The target was UPF0235 protein HYX44_15265, from Burkholderiales.

Target sequence: MSKPSPTPSTPWPCLRQEGKGQTQRAVLDISVSPNAKKTELVGWHDGALRIRLAAPPVDGAANDALRKWLAHELGLSQSQVELLRGASGRRKQWALDTSIEAVAAWLATQPTLQN

Starting nanobody, numbered sequentially along the chain: EVQLVESGGGLVQPGGSLRLSCAASGRTSRILLMAWYRQAPGKGRELVAGIIADVFTSYADSVKGRFTISRDNAKNTLYLQMNSLRPEDTAVYYCVALTTYRFRTTFDNEKTYNYWGQGTLVTVSS

All structures and binding effects here were computational predictions, with no experimental measurements behind them.

## Variant 1: positions 101 and 105

Leucine in place of the nanobody's Tyr101, with glutamine in place of Thr105, was predicted to be harmless but no improvement. Both sat in the CDR3 loop. Leucine gave up tyrosine's hydrogen bond to the target's Leu74 backbone and moved from target Ala102 to Ala105 and Trp106. Gln105 kept a backbone hydrogen bond to target Ser99 and picked up Ala102. The starting design remained the parent, the best design so far.

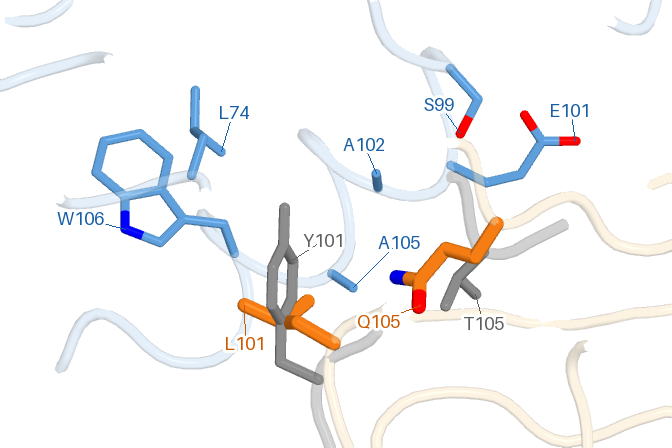
Leucine in place of Tyr101 and glutamine in place of Thr105, with old side chains gray, new ones orange and target residues, including Leu74, Ser99 and Trp106, blue. These views use one predicted model apiece and draw its polar contacts as dashes; the text goes by what most predictions agree on, which may be fewer bonds.

## Variant 2: position 104

Threonine in place of Arg104 was predicted to be harmless, and the parent stayed. The long, positive arginine had formed a salt bridge with target Asp97 and hydrogen bonds to the Gln24 and Asp97 backbones. Threonine made no lasting contact, but new contacts from neighboring CDR3 residues may have compensated.

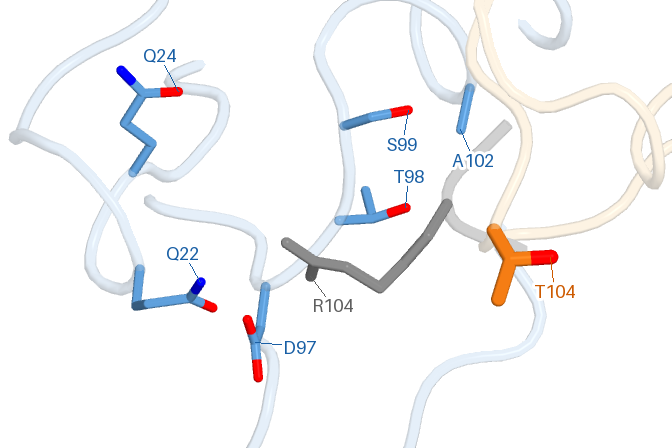
Threonine in place of Arg104, near target Gln24, Asp97 and Thr98.

## Variant 3: position 33

Alanine in place of Leu33 was predicted to be very harmful. This CDR1 leucine had only grazed target Ala105, yet the variant could not be placed reliably on the target and was dropped. So light a contact did not explain the loss; perhaps the side chain supported the nanobody's own loops.

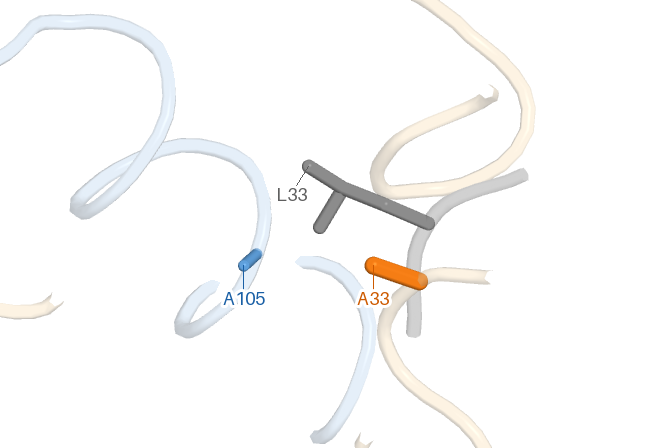
Alanine in place of Leu33, beside target Ala105.

## Variant 4: positions 32, 102 and 103

Threonine in place of Leu32, methionine in place of Arg102 and tryptophan in place of Phe103 were together predicted to be very harmful. Phe103 had rested against target Leu76, while Leu32 and Arg102 brushed target Thr109 and Ala102, respectively. No dependable bound arrangement emerged, and no single substitution could be blamed. The parent stood.

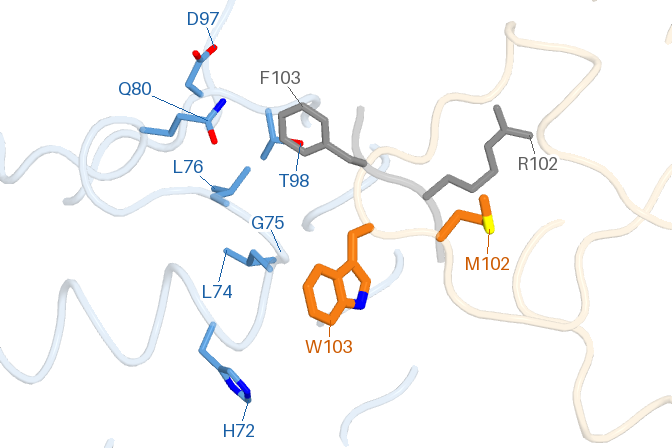
Tryptophan in place of Phe103 and methionine in place of Arg102, with target Leu76, Asp97 and Thr98.

## Variant 5: positions 56 and 103

Methionine in place of Phe56, paired with proline in place of Phe103, was predicted to be helpful. In CDR2, the flexible, hydrophobic methionine kept the ring's contacts with target Trp12, Ile100, Glu101 and Ala104, and also reached Pro8, Thr10 and Pro11. Pro103 lay against target Gly75 instead of Leu76. Either substitution could have supplied the gain, and both passed into the new parent.

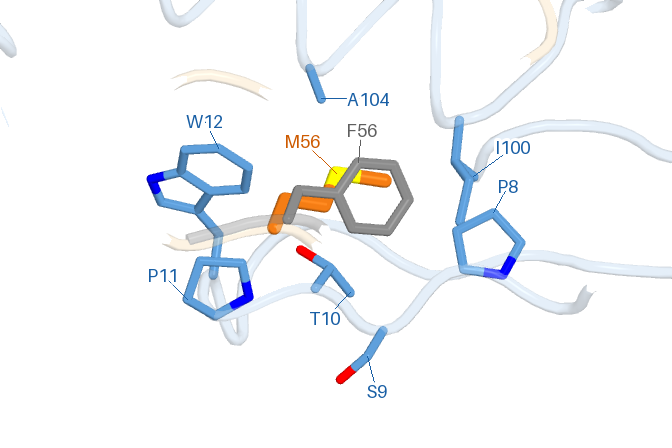
Methionine in place of Phe56, among target Pro8, Pro11, Trp12 and Ile100.

## Variant 6: position 105

On that parent, methionine in place of Thr105 was predicted to be helpful and was carried forward. The backbone hydrogen bond to target Ser99 survived, while packing extended from target Ala102 to Ala105. A longer nonpolar side chain plausibly covered these small helix residues better. Nearby, the binder's Pro103 shifted onto target Leu76 and gained a backbone hydrogen bond with Ser99.

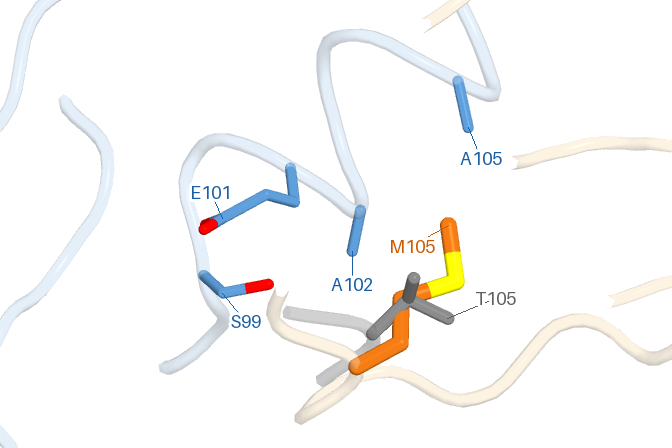
Methionine in place of Thr105, alongside target Ser99, Ala102 and Ala105.

## Variant 7: positions 103 and 105

Combining leucine in place of Pro103 with phenylalanine in place of Met105 was predicted to be very harmful. Position 103 lost its backbone hydrogen bonds to target Thr98 and Ser99 and only skimmed the surface. Phe105 still bonded to Ser99 but traded target Ala105 for Glu101. The bulkier pair may have seated CDR3 less well, and neither was kept.

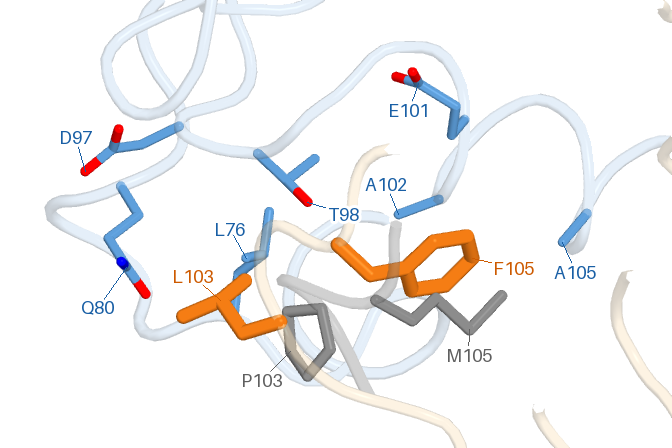
Leucine in place of Pro103 and phenylalanine in place of Met105, with target Leu76, Thr98, Glu101 and Ala102.

## Variant 8: positions 33, 56 and 103

Methionine in place of Leu33, phenylalanine in place of Met56 and tryptophan in place of Pro103 were predicted to be helpful as a set, giving the next parent. Met33 packed against target Glu101, where leucine had only grazed Ala105. The restored Phe56 gave up target Thr10 and also met Glu101. Trp103 exchanged proline's contacts for a hydrogen bond to the target's Asp97 backbone, something its ring NH can donate.

Closer packing around Glu101 may have contributed, though no substitution was isolated. Tryptophan had also appeared in variant 4, so its surroundings seemed to matter.

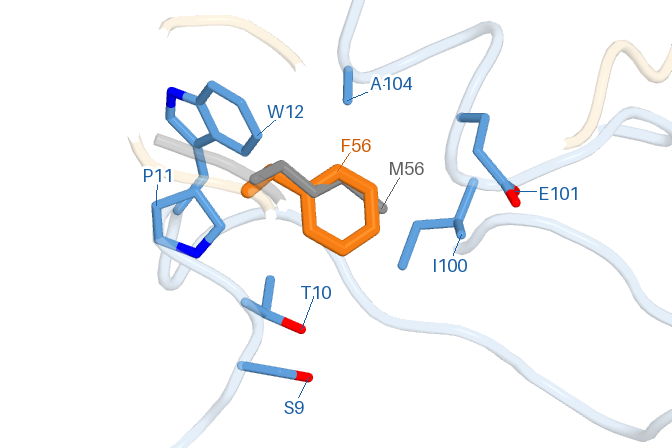
Phenylalanine in place of Met56, among target Pro11, Trp12, Ile100 and Glu101.

## Variant 9: positions 32, 104 and 107

A variant with phenylalanine in place of Leu32, asparagine in place of Arg104 and aspartate in place of Phe107 was predicted to be very harmful and was discarded. In the parent, Leu32 touched the target lightly, Arg104 paired with target Asp97, and Phe107 held target Glu101 through packing and a backbone hydrogen bond. The variant yielded no convincing complex. A negative aspartate beside Glu101 could have been repelled, although the other substitutions remained suspects.

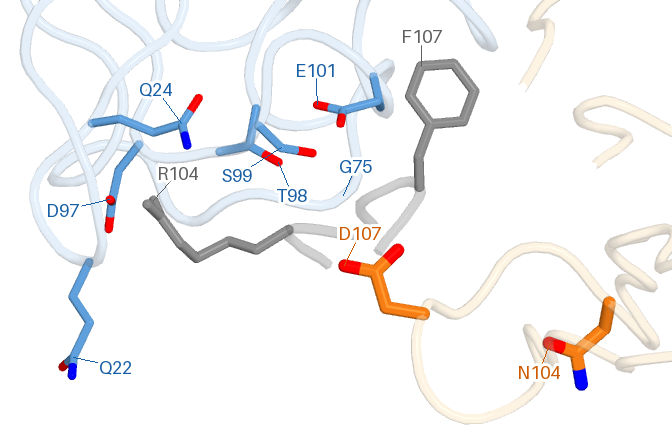
Asparagine in place of Arg104 and aspartate in place of Phe107, laid onto the parent's pose near target Asp97 and Glu101.

## Variant 10: positions 32 and 101

Valine in place of Leu32 and phenylalanine in place of Tyr101 were jointly predicted to be harmful. The shorter valine lost faint contacts with target Ala105 and Thr109. Phe101 settled against target Ala102, Ala105 and Trp106, whereas tyrosine had just brushed Ala102. Despite that extra packing, the parent stayed ahead.

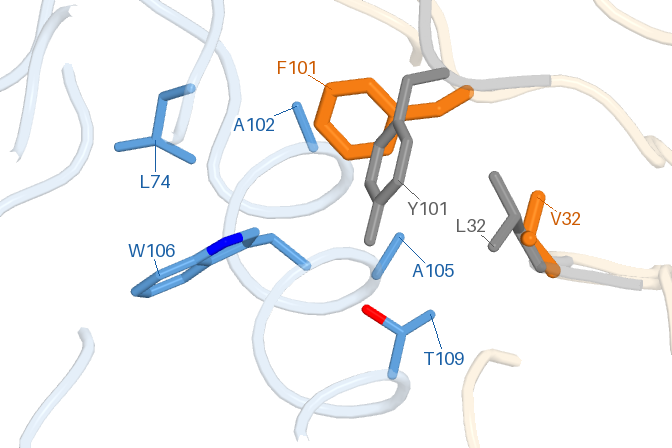
Phenylalanine in place of Tyr101 and valine in place of Leu32, near target Ala105, Trp106 and Thr109.

## Variant 11: positions 57 and 101

Alanine in place of Thr57, with methionine in place of Tyr101, was predicted to be harmful and was not retained. Position 57, in CDR2, had no persistent target contact in either form. Met101 reached target Ala105 and Trp106, while the binder's Phe56 lost its contact with target Glu101, a possible source of the cost.

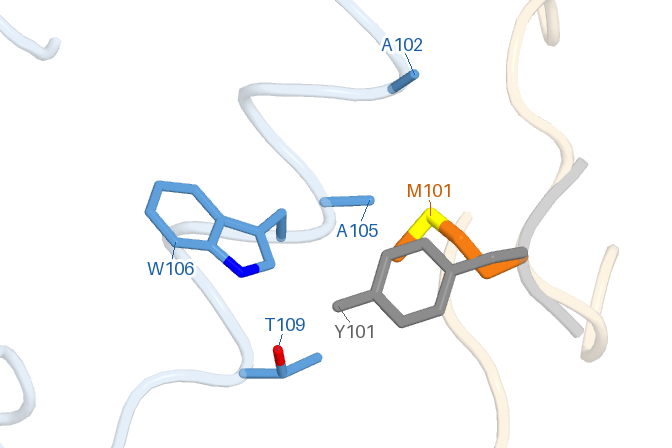
Methionine in place of Tyr101, beside target Ala105 and Trp106.

## Variant 12: position 102

Serine in place of Arg102 was predicted to be harmless, leaving the parent unchanged. Both side chains scarcely reached target Ala102. The binder's Trp103 moved from target Asp97 to Leu76 and Thr98, and its Arg104 lost hydrogen bonds to target Gln22 and Gln24. This stretch of CDR3 seemed to allow comparable alternative arrangements.

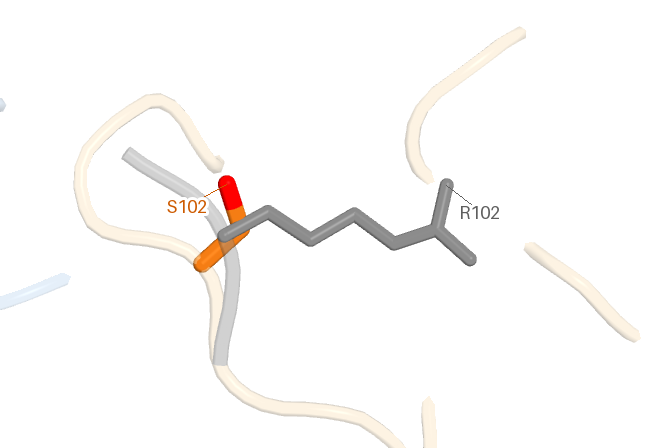
Serine in place of Arg102, with no target residue close enough to draw.

## Variant 13: positions 52 and 104

Together, asparagine in place of Ile52 and threonine in place of Arg104 were predicted to be very harmful. Ile52, in CDR2, had packed against target Glu101 and Ala104, and Arg104 had bridged to target Asp97. The variant had no trustworthy docked position and was set aside. Since Thr104 was tolerated in variant 2, suspicion fell on the polar asparagine, though that earlier test used a different parent.

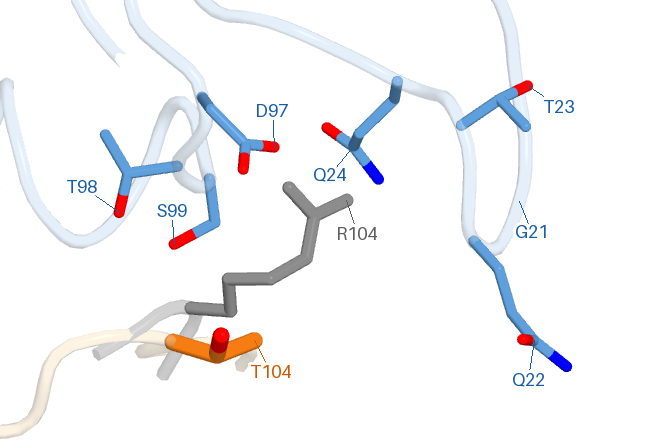
Threonine in place of Arg104, laid onto the parent's pose near target Gln22, Gln24 and Asp97.

## Variant 14: position 30

Serine in place of Arg30 was predicted to be harmless. Neither residue at this CDR1 position engaged the target steadily, consistent with the neutral result, and the parent was kept.

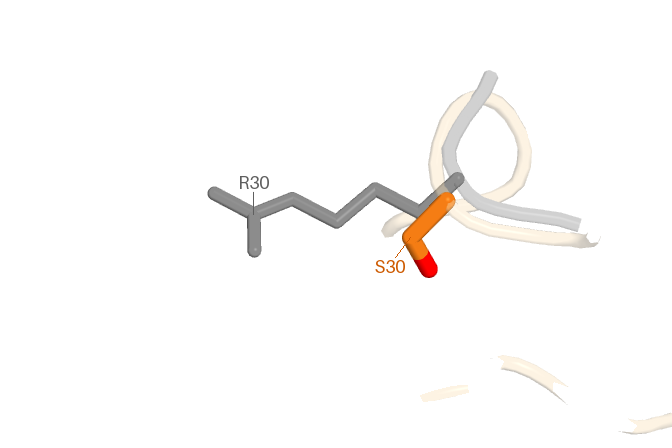
Serine in place of Arg30, with no target residue near enough to show.

## Variant 15: position 101

Arginine in place of Tyr101 was predicted to be harmful. It gained a hydrogen bond to the target's Ala102 backbone and leaned on Trp106, but the binder's Arg104 lost its backbone hydrogen bond to target Thr98. Added contact here may have disturbed the rest of the loop.

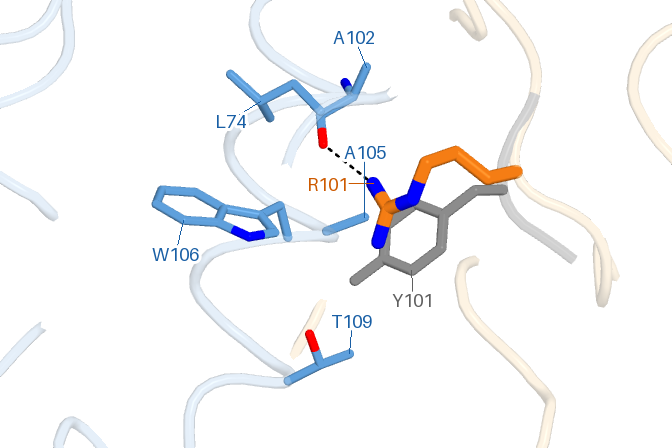
Arginine in place of Tyr101, next to target Ala102 and Trp106.

## What the predictions favored

Variant 8 was the best overall, predicted to be far better than the start and modelled with a confident interface. It differed from the start by Met33, Trp103 and Met105.

Final sequence: EVQLVESGGGLVQPGGSLRLSCAASGRTSRILMMAWYRQAPGKGRELVAGIIADVFTSYADSVKGRFTISRDNAKNTLYLQMNSLRPEDTAVYYCVALTTYRWRMTFDNEKTYNYWGQGTLVTVSS

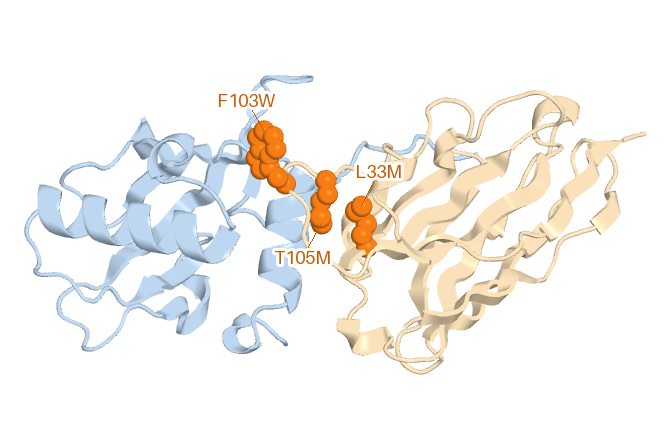
The whole final complex, with the target pale blue, the binder pale orange and side chains that differ from the start as orange spheres.

The predictions favored largely hydrophobic packing around the target's Glu101, supplied by the binder's Met33, Ile52, Phe56, Met105, Thr106 and Phe107. Although glutamate ends in a charge, its carbon stem offers a packing surface. Binder Ala53, Val55 and Phe56 extended this cover over target Pro11 and Trp12, with either phenylalanine or methionine workable at 56. Methionine at 105 was the only substitution predicted to help when tested alone.

Along target Asp97 to Ser99, the favored design made hydrogen bonds from binder positions 103 to 105, including a donor side chain at 103. Arg104 added a salt bridge, though it was dispensable in the starting design.

The predictions argued against shrinking binder position 33 to alanine or putting arginine at 101. Less directly, combined substitutions warned against a polar residue at 52, an acid at 107, leucine at 103 with phenylalanine at 105, and replacing Leu32. No variant that replaced Tyr101 improved on its parent, even when the new side chain touched more of the target.